# Design review of a nanobody against an HTH cro/C1-type domain-containing protein

The nanobody (VHH) covered a largely helical face of its target, an HTH cro/C1-type domain-containing protein, along with adjoining loops and strands. This surface combined exposed leucine and tyrosine side chains with serine and threonine hydroxyls, accessible backbone and a glutamate-rich edge.

Target sequence: MLVEIMKTNIKQYRKELKMTQEELAEAVDVTRQTIIALEQGRYNPSLTLAYRVTKALKRRYIEDVFSLEEID

Starting nanobody sequence: EVQLVESGGRLVRTGGSLRLSCAASGRSLSNFDVGWFRQAPGKEREVVAIILLSIGITYHADFVKGRFTISRDNAKNTVYLQMNSLKPEDTAVYYCAANEIIGEGYAIYYWGQGTQVTVSS

A model of the two together, with the target as the first chain:
Amino acid sequence: MLVEIMKTNIKQYRKELKMTQEELAEAVDVTRQTIIALEQGRYNPSLTLAYRVTKALKRRYIEDVFSLEEID
Amino acid sequence: EVQLVESGGRLVRTGGSLRLSCAASGRSLSNFDVGWFRQAPGKEREVVAIILLSIGITYHADFVKGRFTISRDNAKNTVYLQMNSLKPEDTAVYYCAANEIIGEGYAIYYWGQGTQVTVSS
């Protein structure tokens, strides 16, 4: 029922663009620490943040970057 | 707290149309990002469509572009999903979600209990 942890491909896509964590953080107006937490899967982003990260990584679809996983 | 209740799921034929409703209570959805997600048996829950209120856009997943439309009615505190040109692969439990932003990119997710949509061939 509860879907709380997002699995991400942020690091993969960021490295393909040769983008640093700091550069991605700037692009989506969050701290570098927030990007680190997202990459580690310890953080559930807002849908708006998920969308902005997706666009900053030059991806068309949120589901390319983020996957919802079931936990209990 | 906000409670979400989905309704409108039923059996429909391929090519048919269906409108799902998500009624919210407890709090107004006017300050939430809201969306529809779905989960078929044996698959992970996936995004269908989202209204991103803070940036004023509507997002649709790749598979539903052009067939589904998300909308909301603030007076009724309700979010809708209009589904057209339904296919058997759209068979799933559909969930409504509301996303409360509580800090720098952090959010609380509120989920309904789901409504079953079954599309027969």
């Amino acid at each position: 029922m509860l879907v709380e942890i997002m699995k991400t491909n942020i690091k993969q896509y960021r490295k393909e663009l040769k983008m640093t964590q700091e550069e991605l953080a700037e692009a989506v107006d969050v701290t570098r620490q927030t990007i680190i937490a997202l990459e580690q899967g310890r953080y559930n982003p807002s849908l708006t943040l998920a969308y902005r990260v997706t666009k900053a990584l030059k991806r068309r679809y949120i589901e390319d970057v983020f996957s919802l996983e079931e936990i209990d | 707290e906000v409670q979400l209740v989905e309704s409108g799921g039923r059996l429909v034929r391929t090519g048919g149309s269906l409108r799902l409703s998500c009624a919210a209570s407890g709090r107004s959805l006017s300050n939430f990002d809201v969306g529809w997600f779905r989960q078929a048996p044996g698959k992970e829950r996936e995004v269908v469509a989202i209204i991103l209120l803070s940036i004023g856009i509507t997002y649709h997943a790749d598979f539903v572009k052009g067939r589904f439309t998300i909308s909301r009615d603030n007076a009724k505190n309700t979010v809708y999903l209009q589904m057209n040109s339904l296919k058997p692969e759209d068979t799933a439990v559909y969930y409504c979600a509301a996303n409360e932003i509580i800090g720098e990119g952090y959010a609380i997710y509120y989920w309904g209990q789901g409504t079953q949509v079954t599309v027969s061939s």

All structures and outcomes here were computed predictions, and none was measured in a laboratory. Each candidate was made from the best design so far, called the current lead, and ranked against it. Residues are numbered sequentially along each chain, without an antibody numbering scheme.

1. Y109V put a small branched side chain in place of the binder's CDR3 Tyr109, which lay against target Asn44 and Leu47 and hydrogen-bonded to the backbone of Pro45. The edit was predicted to impair binding, and the starting design remained the current lead. Val109 made no lasting contact with the target, probably because it lacked both the reach of the ring and its hydroxyl.

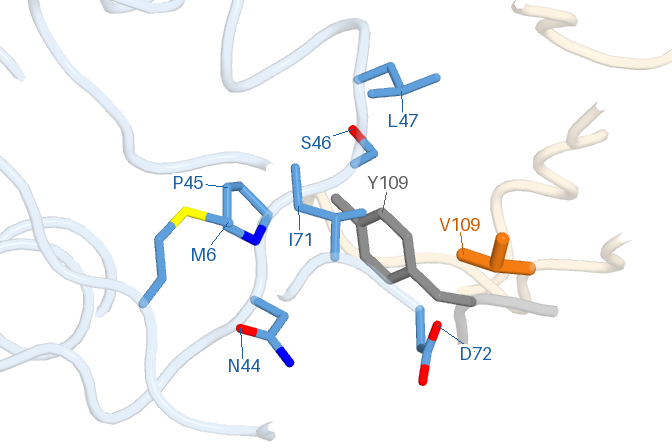
Y109V is shown with the old side chain in gray, the new one in orange and target residues in blue, including Asn44, Pro45 and Leu47. The close-ups each come from a single predicted structure, whose polar contacts are dashed; only those that persist from model to model count as bonds in the text.

2. A107H enlarged a CDR3 alanine that rested against target Ser46. This candidate was computed to be unfavorable. His107 hydrogen-bonded to target Tyr43 and touched Tyr43, Pro45 and Ser46, while binder Tyr109 gained a bond to the target's Leu47 backbone. However, binder Gly105 and Ile101 lost their contacts with target Ser46, and binder Phe37 left target Leu47. The ring seemed to gain its contacts by disturbing the fit of the surrounding loop.

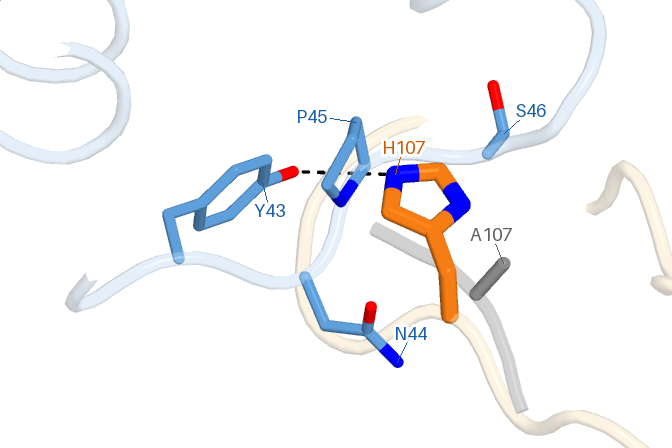
A107H is shown beside target Tyr43, Asn44, Pro45 and Ser46.

3. D33Q lengthened and neutralized Asp33 in the binder's CDR1, which touched target Leu47 and hydrogen-bonded to both the backbone and side chain of Thr48. Binding was predicted to be severely impaired. The candidate could not be placed reliably on the target, so its contacts were unknown. A short carboxylate can accept hydrogen bonds from a backbone NH and a nearby hydroxyl at once, an arrangement that glutamine may have been unable to reproduce.

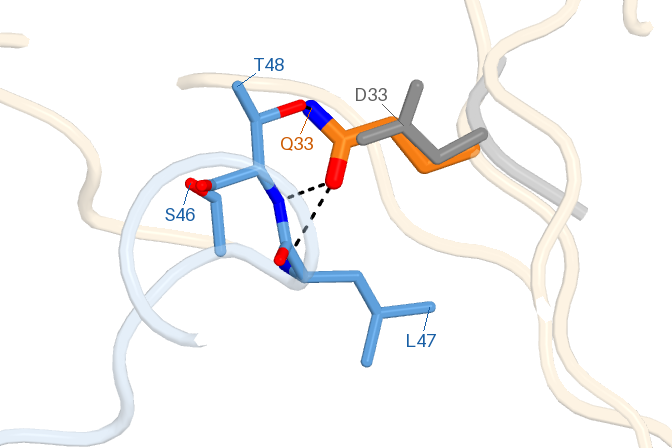
D33Q is shown with target Ser46, Leu47 and Thr48.

4. N99L exchanged an amide in CDR3 for a hydrocarbon of similar size. Binder Asn99 had sat against target Ser46 and Leu47, with a hydrogen bond to the Leu47 backbone. The exchange was computed to be strongly unfavorable, and no dependable model of the complex emerged. Leucine's side chain cannot form hydrogen bonds, so it would probably have covered a polar backbone group without giving it a partner.

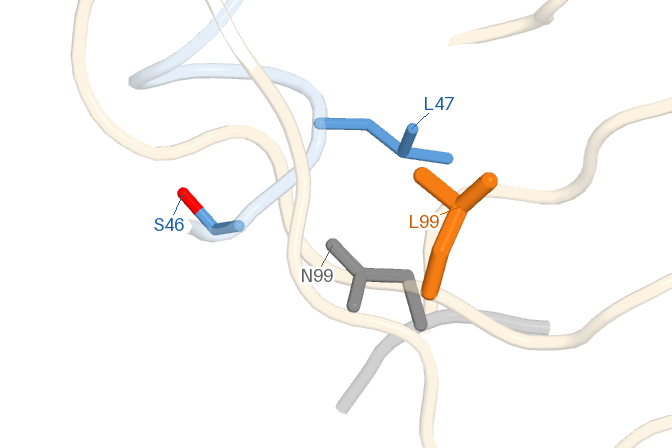
N99L is overlaid on the current lead's pose, near target Ser46 and Leu47.

5. E104D shortened an acidic CDR3 side chain by one methylene. Binder Glu104 touched target Thr31, hydrogen-bonded to its backbone and to Thr34, and bonded to Tyr43 through its own backbone. The edit was predicted to improve binding and was carried into the current lead. Asp104 gave up the Tyr43 bond but kept the others, adding contact with target Val30, a bond to the Thr31 side chain and a bond from its own backbone to Thr34. The shorter acid apparently let the loop settle closer to these threonines.

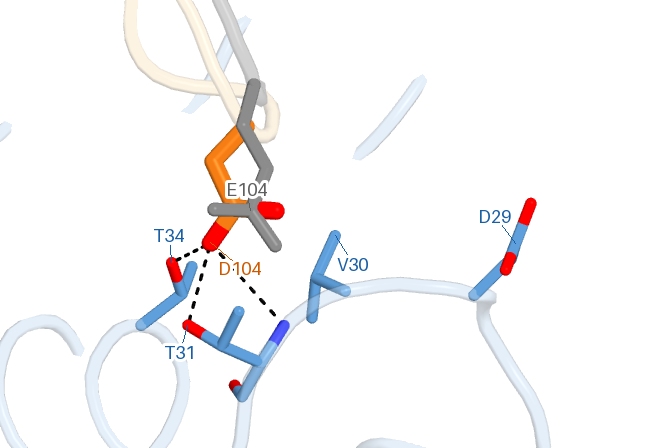
E104D is shown with target Asp29, Val30, Thr31 and Thr34.

6. Y59F removed the hydroxyl from Tyr59 in the binder's CDR2. That residue lay among target Tyr51, Tyr61 and Ile62 and hydrogen-bonded to Glu63 and the Ile62 backbone. The result was computed to be unfavorable. Phe59 still met Tyr61 and Ile62 but lost the hydrogen bonds and the Tyr51 contact, and binder Asp104 no longer rested against target Thr31. The hydroxyl probably both satisfied polar groups and held the ring in position.

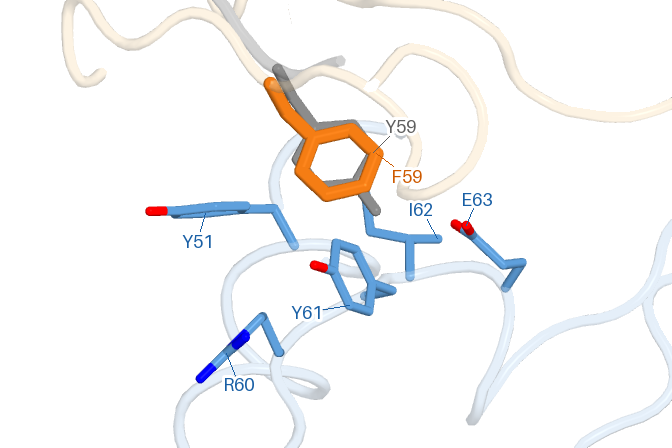
Y59F is shown among target Tyr51, Tyr61, Ile62 and Glu63.

7. Y109I placed isoleucine at the CDR3 position where tyrosine contacted target Asn44, Leu47 and the Pro45 backbone. It was predicted to impair binding. Like valine, Ile109 found no consistent partner, and a new contact between binder Trp111 and target Val3 did not compensate. Together the two variants suggested that hydrophobicity was of little use here without the length to reach the target.

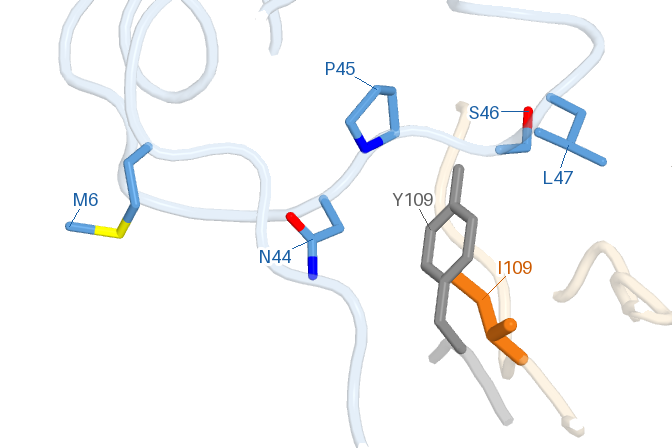
Y109I is shown with target Met6, Asn44, Pro45 and Leu47.

8. Y59W introduced a larger aromatic ring where binder Tyr59 touched target Tyr51, Tyr61 and Ile62 and bonded to Glu63 and the Ile62 backbone. The candidate was computed to be unfavorable. Trp59 lay against all of these residues but formed no hydrogen bond with them. As with phenylalanine, ring contact alone seemed a poor substitute for a well-placed hydroxyl.

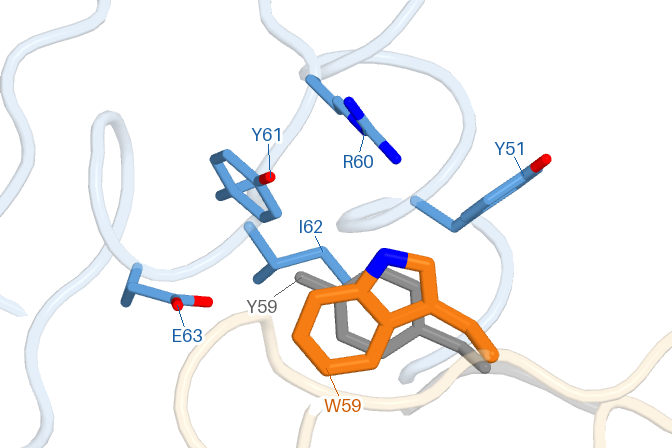
Y59W is shown beside target Tyr51, Tyr61, Ile62 and Glu63.

9. N99D turned the amide of binder Asn99 into a carboxylate of nearly the same shape, where it touched target Ser46 and Leu47 and bonded to the Leu47 backbone. This edit was computed to be favorable and joined E104D in the current lead. Asp99 made the same contacts, so these alone did not explain the gain. A plausible reason was that a charged acceptor pairs more strongly with a backbone NH, especially at the start of a helix, where target Leu47 sat.

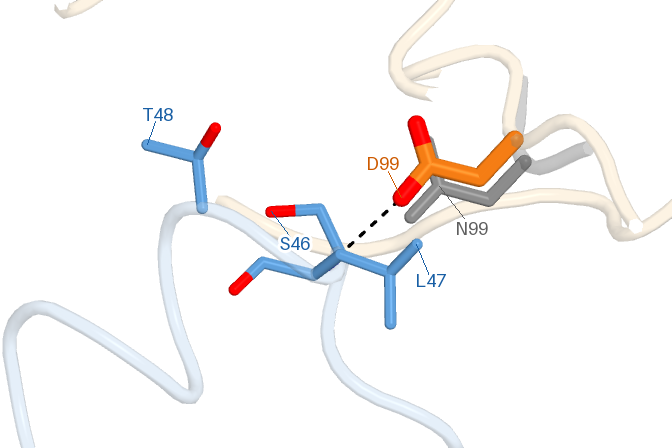
N99D is shown with target Ser46, Leu47 and Thr48.

10. L52H brought a polar ring to the CDR2 position where binder Leu52 nestled against target Leu47, Thr48 and Tyr51. It was predicted to impair binding greatly. His52 had no stable target contact, and the nanobody shifted: binder Ser54 lost its bond to target Thr48, and binder Ile55 left target Tyr51. Binder Val47 now met target Ile62, and binder Glu44 moved away from the like-charged target Glu69, but neither made up the loss. Histidine was probably a poor match in shape and polarity for this mostly nonpolar patch.

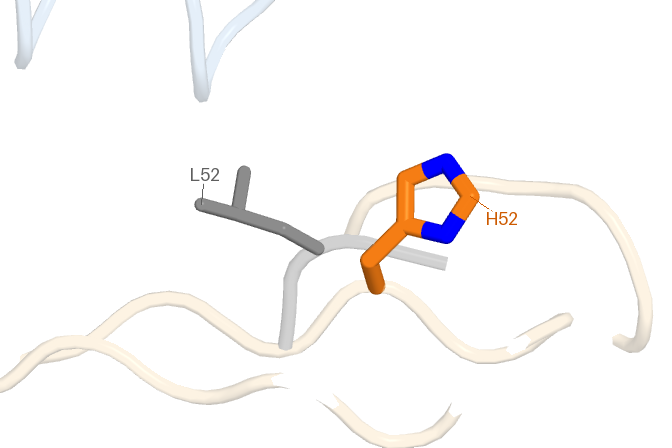
L52H is shown with the earlier binder overlaid on the new pose, with no target residue near enough to draw.

11. G105Q added a long polar side chain to CDR3 Gly105, whose backbone hydrogen-bonded to that of target Ser46. The addition was computed to be highly unfavorable. Gln105 kept the backbone bond and reached target Leu49, while binder Asp104 eased away from target Thr31. These modest changes did not account for so large a penalty. The loop may have depended on a backbone shape or a close approach that glycine accommodates most easily.

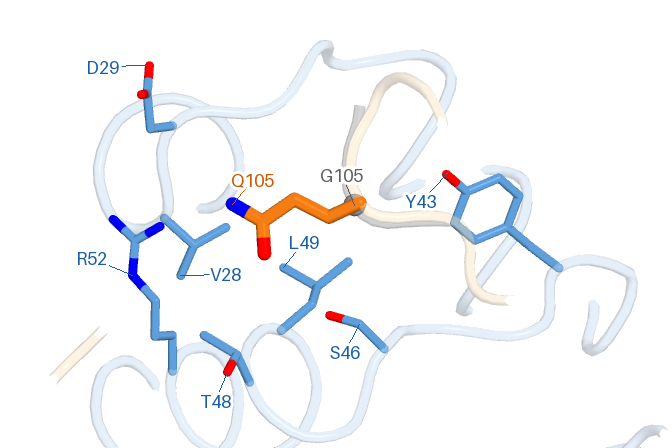
G105Q is shown with nearby target residues, including Tyr43, Ser46 and Leu49.

12. D99Y put a bulky aromatic residue in place of binder Asp99, which lay against target Ser46 and Leu47 and bonded to the Leu47 backbone. Predicted binding was sharply impaired, and the arrangement of the complex was too uncertain to interpret. Taken with the leucine variant, this suggested that the site called for a compact hydrogen-bond acceptor and had little room for a ring.

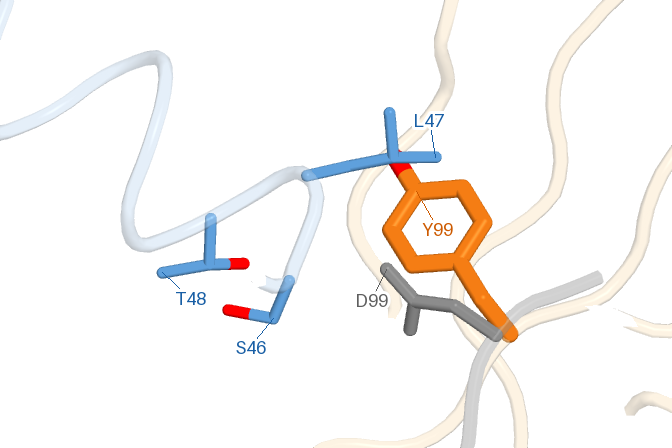
D99Y is overlaid on the current lead's pose, beside target Ser46, Leu47 and Thr48.

13. G105I set a branched hydrophobic residue where binder Gly105 made its backbone bond with target Ser46. The edit was computed to be unfavorable. Ile105 lost that bond, instead touching target Thr34 and Tyr43 and bonding to Tyr43 through its backbone. Binder Ile55 gained contact with target Thr48, but binder Asp104 lost its hold on target Thr31, hydrogen bonds included. Here too, a side chain at position 105 appeared to interfere with the seating of CDR3.

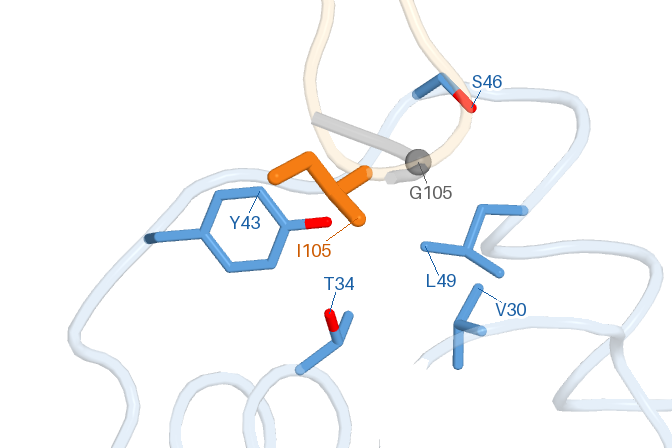
G105I is shown with target Val30, Thr34, Tyr43, Ser46 and Leu49.

14. L52V shortened binder Leu52, which touched target Leu47, Thr48 and Tyr51, while keeping it aliphatic. This was predicted to impair binding. Val52 stayed against Thr48 and Tyr51 but no longer reached Leu47. Nonpolar character alone therefore seemed insufficient, with leucine's extra length needed to span the patch.

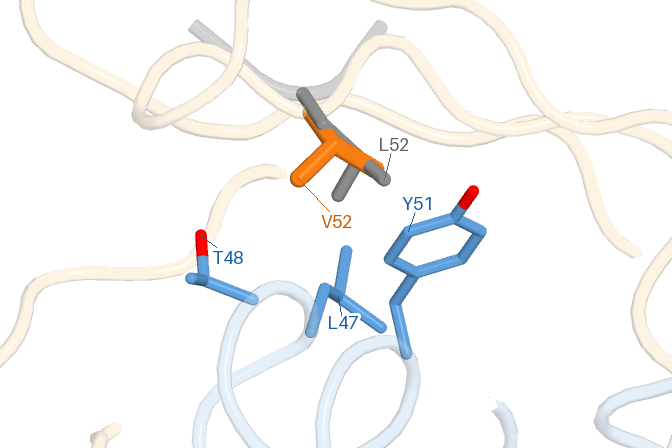
L52V is shown against target Leu47, Thr48 and Tyr51.

15. Y59W was made again, now on a current lead that carried N99D. Binder Tyr59 still contacted target Tyr51, Tyr61 and Ile62, with hydrogen bonds to Glu63 and the Ile62 backbone. The candidate was computed to be unfavorable. Tryptophan once more covered these residues without bonding to them, suggesting that the preference for tyrosine held with either asparagine or aspartate at binder position 99.

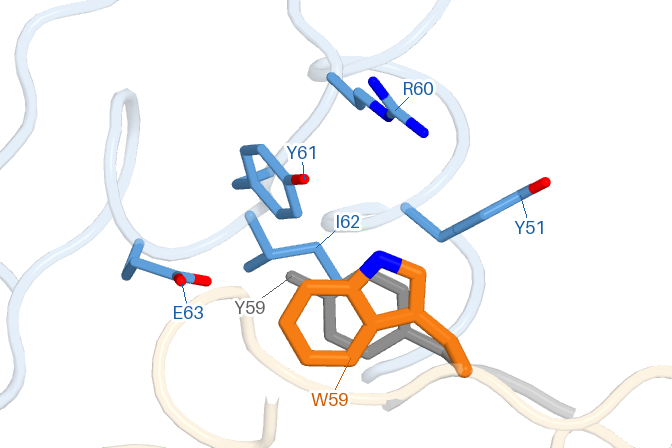
Y59W is shown in the Asp99 binder, with target Tyr51, Tyr61, Ile62 and Glu63.

16. L29S replaced the binder's CDR1 Leu29, which had no persistent target contact, with a small polar residue. The edit was predicted to improve binding and entered the current lead. Ser29 also stayed off the target. Elsewhere, binder Arg45 gained a salt bridge with target Glu4 and contact with Leu68, and binder Ile55 reached target Thr48. The effect was presumably indirect, perhaps through the shape of CDR1, but the contacts did not reveal how it arose.

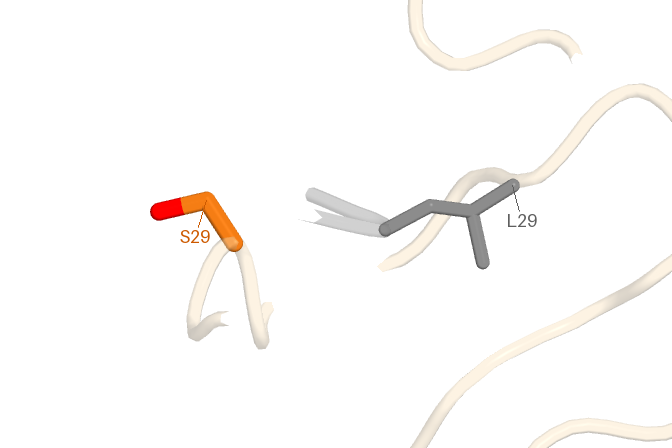
L29S is shown with the earlier binder overlaid on the new pose and no target residue within drawing range.

17. I57E placed a negative charge at the CDR2 position where binder Ile57 leaned on target Tyr51. It was computed to be about neutral, and the current lead was kept. Glu57 also lay against Tyr51, possibly using its methylene groups for contact while its carboxylate remained in water.

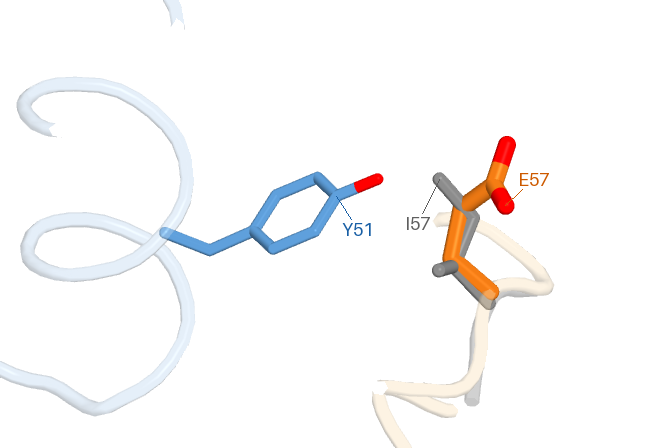
I57E is shown beside target Tyr51.

The best design overall was candidate 16, carrying L29S+N99D+E104D. Together these edits were predicted to improve binding greatly over the start, and the interface was modelled with confidence.

Final nanobody sequence: EVQLVESGGRLVRTGGSLRLSCAASGRSSSNFDVGWFRQAPGKEREVVAIILLSIGITYHADFVKGRFTISRDNAKNTVYLQMNSLKPEDTAVYYCAADEIIGDGYAIYYWGQGTQVTVSS

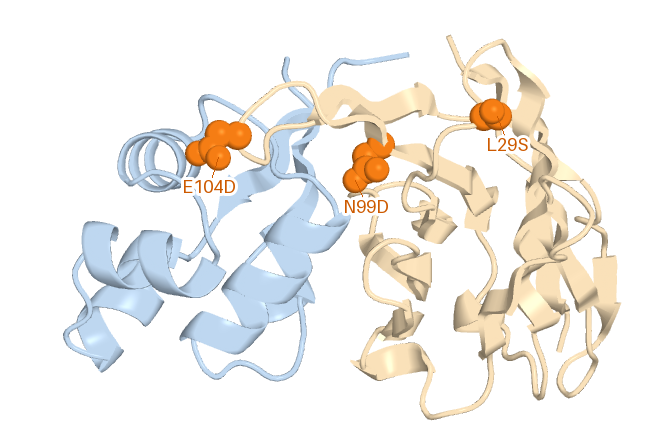
The final complex is shown with the target in pale blue, the binder in pale orange and the side chains of L29S+N99D+E104D as orange spheres.

The predictions favored a binder centered on target Ser46, Leu47 and Thr48, with short hydrogen-bond acceptors facing the backbone there. Aspartate was the best residue tried at binder positions 33 and 99, and also at 104, opposite target Thr31 and Thr34. Around these polar anchors, the preferred binder had Leu52 spanning target Leu47 and Tyr51, and tyrosines at 59 and 109 combining ring contact with hydrogen bonds. Gly105 and Ala107 were best left small. Serine was favored over leucine at binder position 29, outside the interface, and position 57 accepted isoleucine or glutamate.

The edits to avoid, by these predictions, were a longer amide at binder position 33, hydrophobic or bulky residues at 99, a polar or shorter residue at 52, loss of tyrosine at 59 or 109, and added bulk at 105 or 107. Larger side chains often touched more of the target yet were computed to be unfavorable, so close fit and hydrogen bonding appeared to matter more than added surface.